# An antibody Fv against the histidine loops of a Rieske subunit

A histidine that directly follows a cysteine in a loop is the landmark of this site, and a second histidine lies in a neighbouring loop. The target was the Rieske iron-sulfur subunit of the cytochrome bc1 complex from Micrococcaceae.

Target sequence: MGAAALGLAACGPSGPAEIPEATGKPEAVMKVSDLAVGSQASAAAGQTKLVLFRPSEKEVLAFSAVCTHAGCEVTPGSENRFHCPCHESWFKAEDGTVISGPANAPLPRFACEIKGEDILVYI

Starting Fv: VH: EVQLVQSGAEVKKPGESLKISCKGSGYDFTSSSIGWVRQMPGKGLEWMGMIYIKSSRIRYSPSFQGQVTISADKSITTAYLQWSSLKASDTAMYYCARLDLDSPDFKMDPWGQGTLVTVSS VL: DIVMTQTPLSSPVTLGQPASISCRSSQSLETLLGYNLLSWLQQRPGQPPRLLIYKADTRASGVPDRFSGSGAGTDFTLKISRVEAEDVGVYYCMQMYGSPFTFGGGTKVEIK

Co-folded model of the target and the binder:
Amino acid sequence: MGAAALGLAACGPSGPAEIPEATGKPEAVMKVSDLAVGSQASAAAGQTKLVLFRPSEKEVLAFSAVCTHAGCEVTPGSENRFHCPCHESWFKAEDGTVISGPANAPLPRFACEIKGEDILVYI
Amino acid sequence: EVQLVQSGAEVKKPGESLKISCKGSGYDFTSSSIGWVRQMPGKGLEWMGMIYIKSSRIRYSPSFQGQVTISADKSITTAYLQWSSLKASDTAMYYCARLDLDSPDFKMDPWGQGTLVTVSS
Amino acid sequence: DIVMTQTPLSSPVTLGQPASISCRSSQSLETLLGYNLLSWLQQRPGQPPRLLIYKADTRASGVPDRFSGSGAGTDFTLKISRVEAEDVGVYYCMQMYGSPFTFGGGTKVEIK
């Protein structure tokens, strides 16, 4: 009889945001060749400002660039972190959670995929 | 009642050290930052820098980097502005002001009453 | 640094008449959420600064409704609909969009 110790982590609003279901037509936001593995980039899908992180050859992660503190634009930072320069909030590029600064909620996330030579994001 | 109360006026000579204080009350001190503002006699307002209380992170205006030290003591809800060696040009009124980091309002409120620092031989 | 430019430098006003103060920033103060990180402060003679308006158009608690703020992006205005004797002092705009925060040069309001 084994004990399953699930769900004992301290969960709160500061944990990673859920990735919404990929619905509708995605938008191509940049070429795969323009985002090196391990790199970040700013992008946009129509009016939606984004920040991207490519942790591996097959994976790209997409986040809202709207800083959860003041709504300033979050931009690529360093060492797998996104940066909001207005009030020095920092977010993990791997999941959008807050590292430091006045922001107190994770960056919203979007489904995305690599298809052919394009990075596509579902808004 | 949310208040910032500053230490009293100072009369100093060039080369002396000084540490002035700004005590917060009536709110959660660690949920805020404290900014410091200089006003030279007859002049406008100048941003010196601020401290984010919870993290102890400090951001100086470039003009004041290396010229002053900003610090805080959470246990007595007090922020500090400090000089290691005063100059006559440090003669000014110094204000502290609070930014409530838990509020979406992004405003400096309240302001302390000011500390007049006079540096003369 | 974001440069904040206020006009006029001095605004002598007849008691009971309106006053209008302009503030221009060297870059936009508008967030991606569409509001602007611009405050207006009042400094009465011999007193500390007092917050009047934040986020360009929102009156702080206890501020009379004769004070109003407007504008967006790089151009902002503070209006006093009917100047009273207690409104004498210097008014500053302040941006909180980017570090270091910066102030306009101030506008002196006085009764003529």

All structures were computed, and each substitution's effect was inferred from the predicted interface rather than measured. Binder residues are marked HC (heavy chain) or LC (light chain) and numbered sequentially along each chain.

At the start, CDR-L1 lay against target V66, A70 and G71, and CDR-L3 against target C72, C86 and H87. HC F106 covered target H69 and A70, while HC R59 formed a salt bridge with target E88. Each mutant was compared with its parent, the best design up to that point.

## LC S99->Y

With LC S99->Y in CDR-L3, the modelled interface improved greatly. Serine had only grazed target C86, whereas tyrosine made a backbone-to-backbone hydrogen bond with it and packed against target H87. These gains apparently outweighed the loss of the HC R59 salt bridge and of HC F106's contact with target A70. This mutant became the parent.

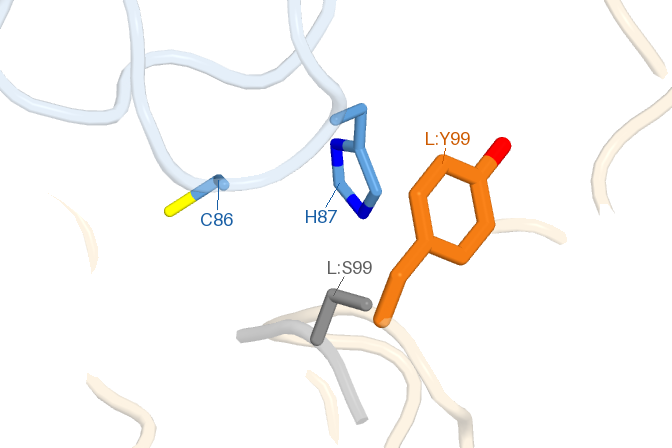
LC S99->Y beside target C86 and H87, with the old side chain gray, the new one orange and target residues blue. Only one of the repeated predictions is pictured each time, with dashes for its possible hydrogen bonds; the text follows the consensus of the predictions, so the two can differ.

## HC P104->L

HC P104->L in CDR-H3 underperformed in silico and was dropped. Both residues merely brushed target H69, although HC F106 regained target A70. Leucine may have sacrificed proline's restraint on the loop without finding a surface of its own.

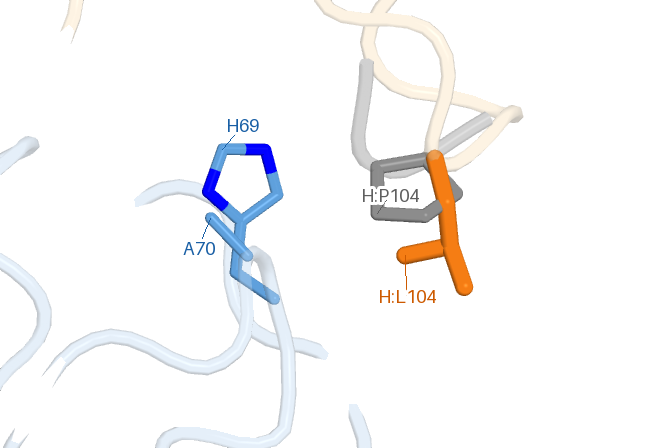
HC P104->L near target H69 and A70.

## HC K54->D, HC F106->V and LC Y97->F

Combining HC K54->D, HC F106->V and LC Y97->F strengthened predicted binding, and all three were carried forward. HC 54, in CDR-H2, had no stable contact either way. The smaller HC V106 touched target H87 instead of H69. LC F97 kept its ring against target C72 and C86 but lost a backbone hydrogen bond to target H87.

Elsewhere, HC Y52 left target P102 and hydrogen-bonded to the target H87 backbone, the HC L101 backbone bonded to target H69, and the salt bridge returned. LC L32 lost target C72, and LC Y99 its bond to target C86. This mutant alone could not assign the credit.

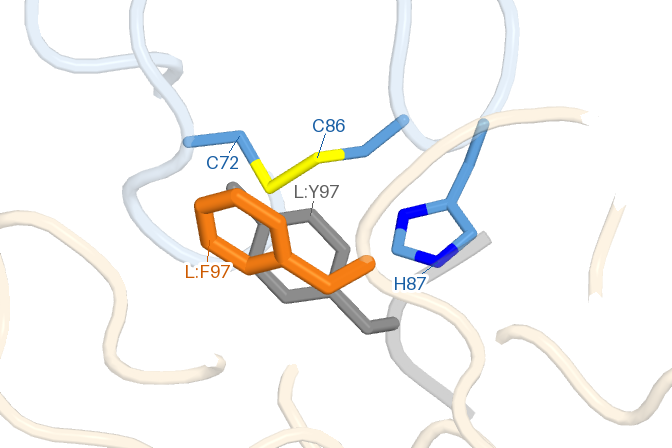
LC Y97->F with target C72, C86 and H87.

## HC L101->Q

The predicted effect of HC L101->Q in CDR-H3 was negative. Leucine had spanned target H69, H87 and P102, with its backbone bonded to the first. Glutamine retained only the proline contact, and HC S103 also let go of target H69. A polar amide probably fitted less well among these rings, and leucine stayed.

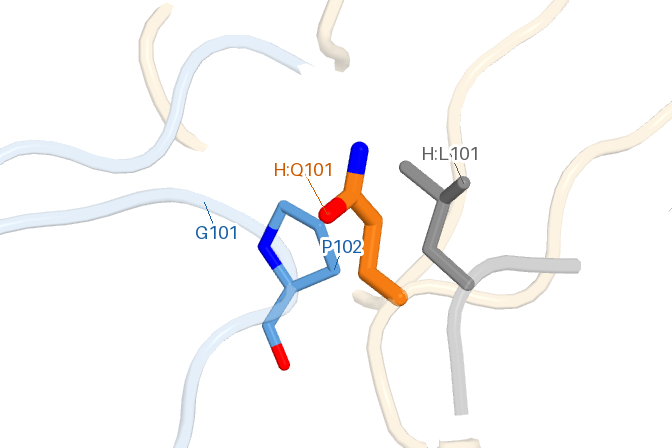
HC L101->Q near target G101 and P102, with the old binder laid onto the new pose.

## HC V106->Q, LC L32->N and LC L33->Y

The modelled interface deteriorated sharply with HC V106->Q, LC L32->N and LC L33->Y. In the parent, HC V106 had rested on target H87, LC L32 on target K49, V66 and E73, and LC L33 on target V66 and G71. The mutant could not be placed reliably, so the loss of aliphatic packing is only a plausible cause. None of the substitutions was kept.

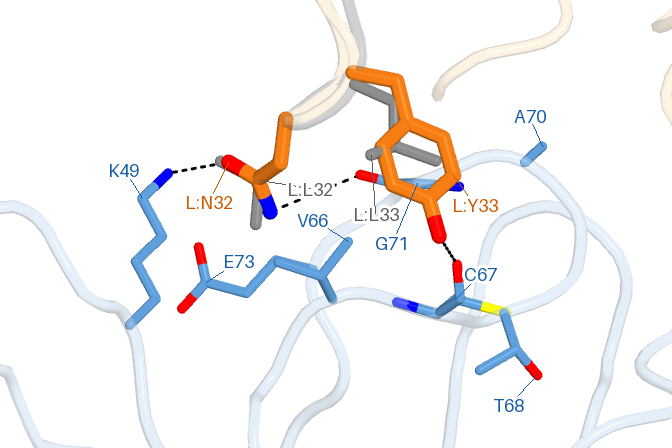
LC L32->N and LC L33->Y with target residues including K49, V66, G71 and E73.

## HC V106->Y, LC T31->L and LC M96->T

Predicted binding was much weaker with HC V106->Y, LC T31->L and LC M96->T, so the parent stood. LC T31 had hydrogen-bonded to the target A70 backbone, which a leucine side chain cannot do. Both other positions had engaged target H87, HC V106 by packing and LC M96 through its backbone. No trustworthy pose emerged, and the blame could not be divided.

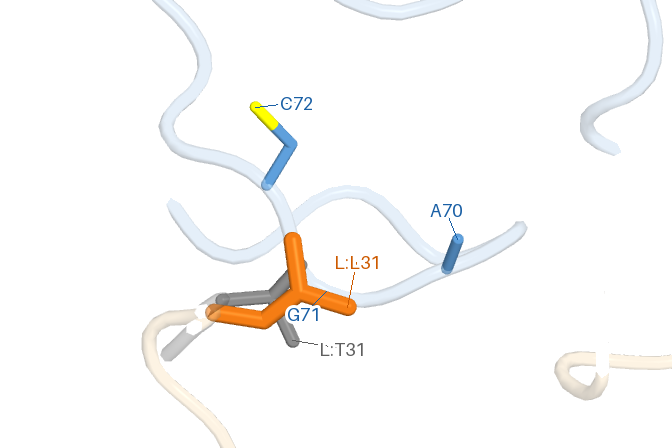
LC T31->L beside target A70, G71 and C72.

## LC L32->T

On its own, LC L32->T in CDR-L1 had a strongly negative predicted effect and was discarded. Leucine had reached target K49, V66 and E73 while its backbone paired with that of target G71. The mutant's placement was uncertain, but a short, polar threonine seems unlikely to cover that patch.

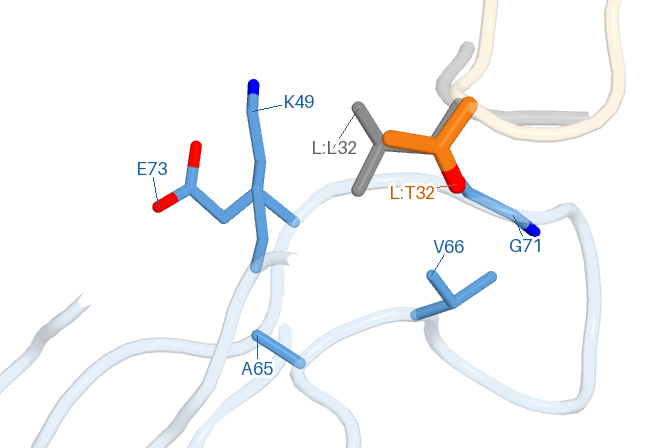
LC L32->T with target K49, A65, V66, G71 and E73.

## HC V106->F

The reversion HC V106->F underperformed the parent in silico. Phenylalanine again lay on target H69 instead of H87. Some earlier contacts returned, including HC Y52 on target P102, but HC L101 lost target H87 and P102, and HC S103 lost its bond to the target H69 backbone. This isolated a benefit of valine, which was retained and may leave room for HC L101 to settle.

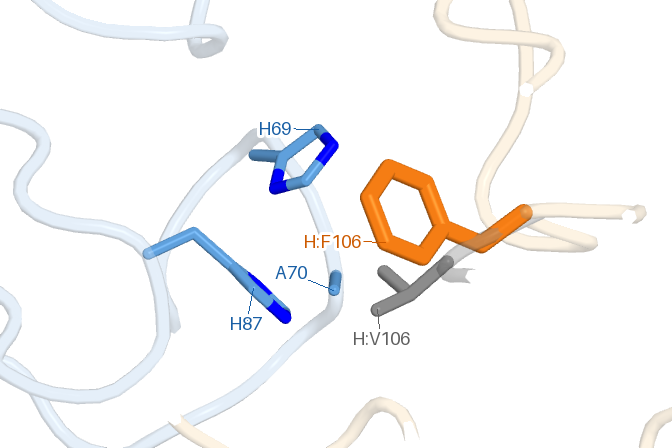
HC V106->F near target H69, A70 and H87.

## HC L101->D

HC L101->D weakened predicted binding and was not kept. Aspartate still touched target H69 and P102 but lost target H87 and the backbone bond to target H69. A new bond from HC S103 to the target T68 backbone did not compensate, perhaps because partly burying a carboxylate is costly.

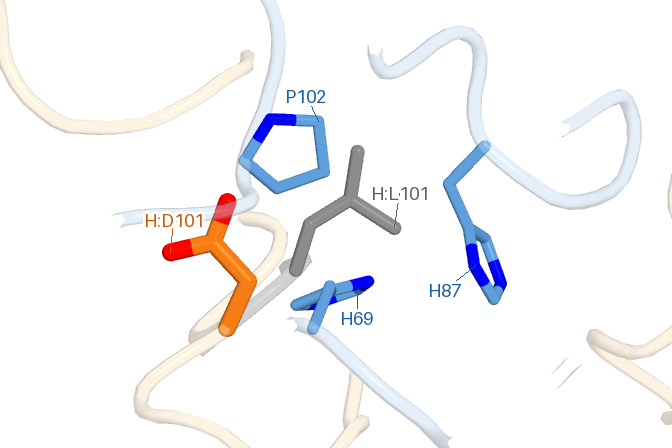
HC L101->D with target H69, H87 and P102.

## LC L32->V

After LC L32->V, the modelled interface deteriorated markedly, and leucine remained. Valine preserved the backbone bond to target G71 and the packing on target K49 and V66, but no longer reached target E73. HC L101 also lost target H87. Taken with the threonine mutant, this suggested that length mattered beyond hydrophobicity alone.

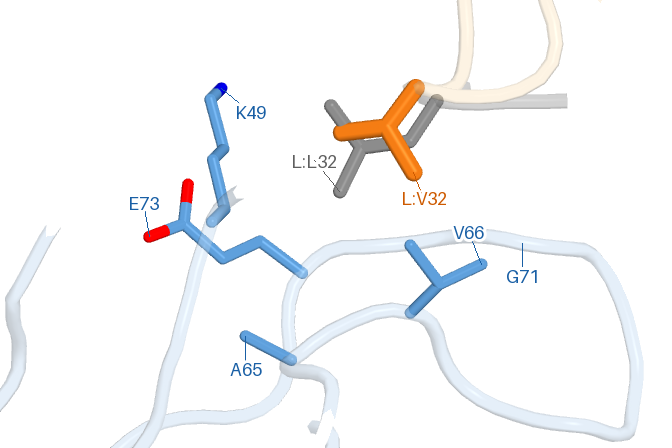
LC L32->V with target K49, A65, V66, G71 and E73.

## HC L101->V, LC L33->V and LC F97->V

Together, HC L101->V, LC L33->V and LC F97->V had a negative predicted effect and were set aside. Each valine reached less far: HC 101 lost target H87, LC 33 lost target V66, and LC 97 only skimmed target C72 and C86. HC S103 gained a bond to the target T68 backbone. Thinner packing was a likely cause, though no single position could be blamed.

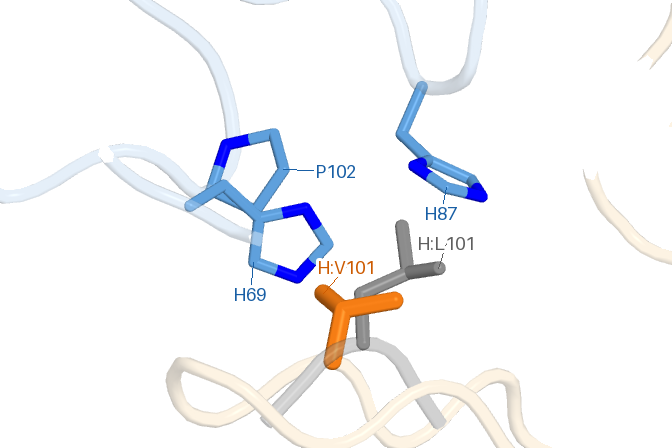
HC L101->V beside target H69, H87 and P102.

## LC L37->Y

The LC L37->Y mutant underperformed badly in silico and went no further. This CDR-L1 leucine had been in marginal contact with target C72 and H87, whereas tyrosine packed against target A70. The contacts did not explain so large a drop.

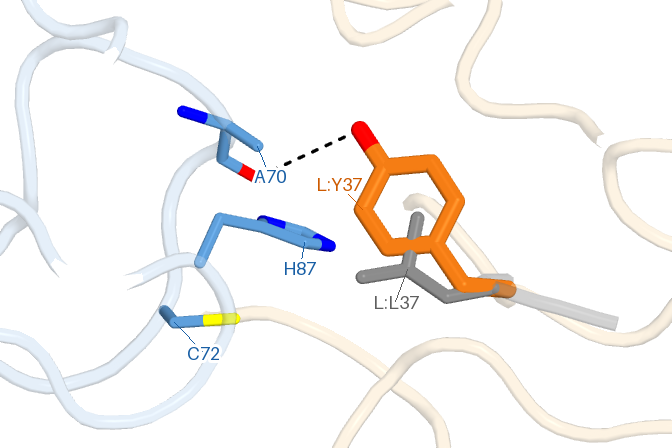
LC L37->Y near target A70, C72 and H87.

## HC S103->T

Predicted binding was weaker with HC S103->T in CDR-H3, so serine stayed. It had packed on target H69 and bonded to that residue's backbone, while threonine bonded to it through its own backbone instead. HC L101 lost its bond to target H69 and its packing on H87, and LC F97 lost target C86. The added methyl may have shifted the loop.

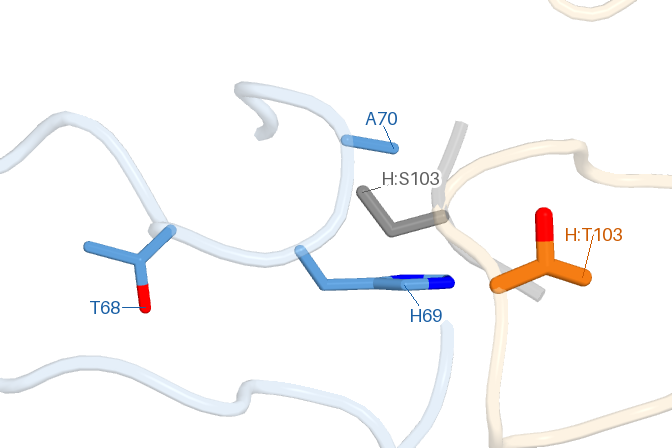
HC S103->T with target T68, H69 and A70.

## HC L101->S, HC P104->N and LC F97->I

With HC L101->S, HC P104->N and LC F97->I, the modelled interface deteriorated, leaving the parent in place. Serine lost target H87 and the backbone bond to target H69, asparagine remained peripheral, and isoleucine scarcely reached target C72 and C86. HC S103 also disengaged from target H69. The pattern echoed earlier losses of packing without isolating a cause.

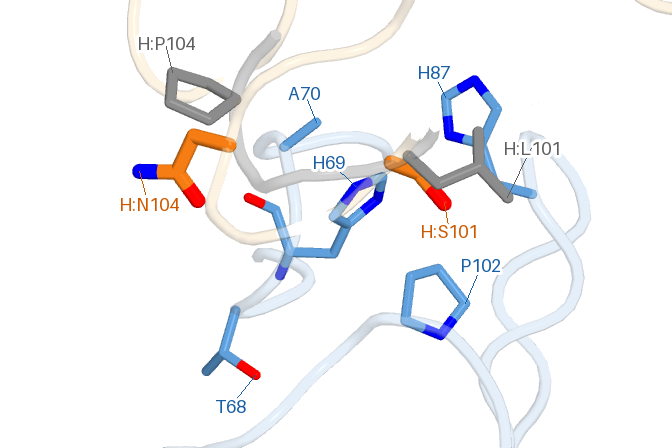
HC L101->S and HC P104->N near target T68, H69, A70, H87 and P102.

## LC L33->A

LC L33->A in CDR-L1 outperformed the parent in silico and replaced it. Leucine had packed on target V66 and G71, while alanine only grazed target A70 and G71. HC S103 switched its hydrogen bond from the backbone of target H69 to that of target P102. Less bulk may have let the Fv seat differently, although the local contacts did not account for the gain.

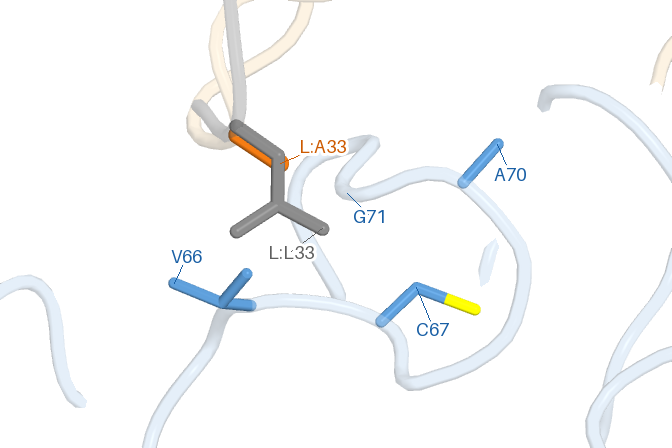
LC L33->A beside target V66, C67, A70 and G71.

## HC V106->F in the LC A33 background

In this parent, the predicted effect of HC V106->F was strongly negative, and valine was kept. Phenylalanine now touched both target H69 and H87, and LC F101 gained target H87. However, HC L101 lost that histidine, and HC R59 and HC S103 lost their bonds to the backbones of target P85 and P102, respectively. Again the ring seemed to make contacts at its neighbours' expense.

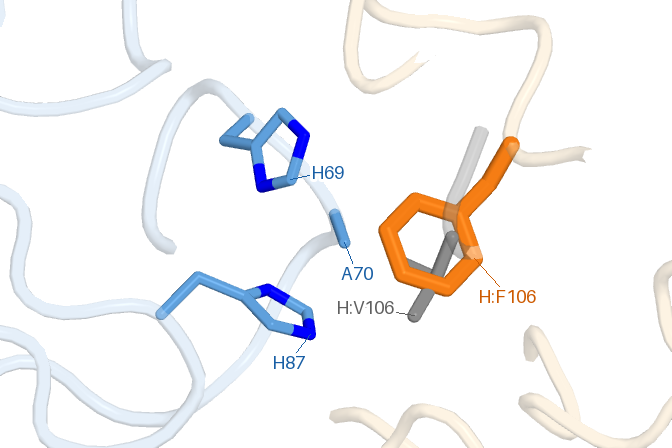
HC V106->F with target H69, A70 and H87.

## HC D105->G

HC D105->G in CDR-H3 gave weaker predicted binding and was not adopted. The aspartate's backbone had hydrogen-bonded to target H69, which glycine hardly touched, and HC S103 lost its bond to target P102. Glycine's flexibility may have loosened the conformation supporting those bonds.

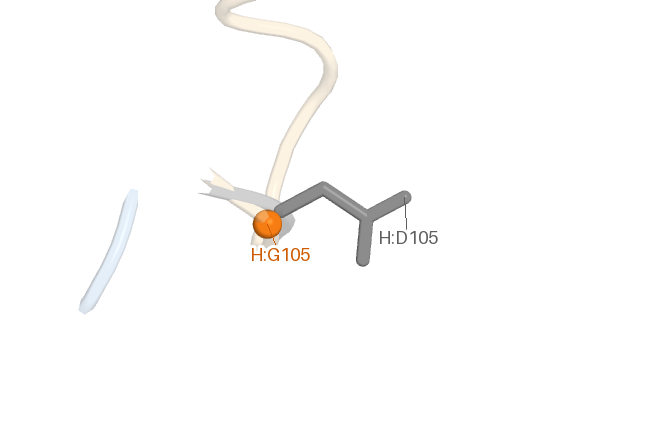
HC D105->G, with no target residue close enough to be drawn.

## What this target wants from a binder

The best design carried HC K54->D, HC F106->V, LC L33->A, LC Y97->F and LC S99->Y, and it far outperformed the start in silico, with a confidently modelled interface.

Final Fv: VH: EVQLVQSGAEVKKPGESLKISCKGSGYDFTSSSIGWVRQMPGKGLEWMGMIYIDSSRIRYSPSFQGQVTISADKSITTAYLQWSSLKASDTAMYYCARLDLDSPDVKMDPWGQGTLVTVSS VL: DIVMTQTPLSSPVTLGQPASISCRSSQSLETLAGYNLLSWLQQRPGQPPRLLIYKADTRASGVPDRFSGSGAGTDFTLKISRVEAEDVGVYYCMQMFGYPFTFGGGTKVEIK

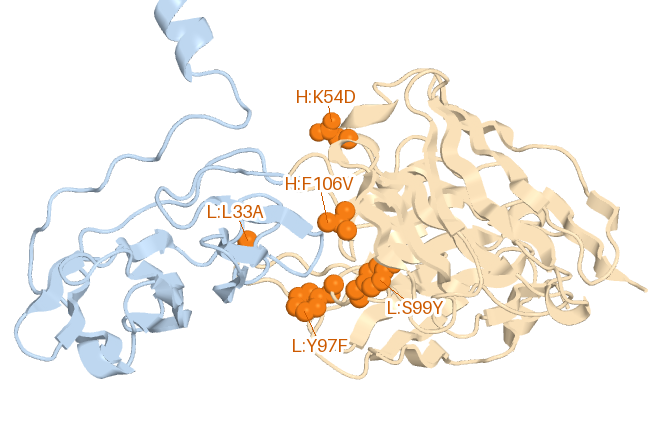
The final complex, with the target pale blue, the binder pale orange and side chains that differ from the start as orange spheres.

Around target H69, H87 and P102, the predictions favor aliphatic packing from CDR-H3: leucine at HC 101, rather than a shorter or polar residue, and a compact valine rather than phenylalanine at HC 106. They also favor keeping HC S103, P104 and D105, which probably shape the loop for hydrogen bonding. Alongside, HC Y52 and LC M96 bonded to target H87 and HC R59 paired with target E88, though none was tested alone.

On the light chain, the predictions favor a full-length leucine at LC 32 across target K49, V66 and E73, but a small alanine at LC 33. Tyrosine was strongly disfavored at LC 37 and strongly favored over serine at LC 99, although LC Y99 was not among the final model's main contacts. Support for a hydroxyl at LC 31 and an aromatic ring at LC 97 came only from combined substitutions, and HC D54 had no demonstrated role. Overall, the predictions favor preserving the reach of HC L101 and LC L32 while avoiding extra bulk beside them.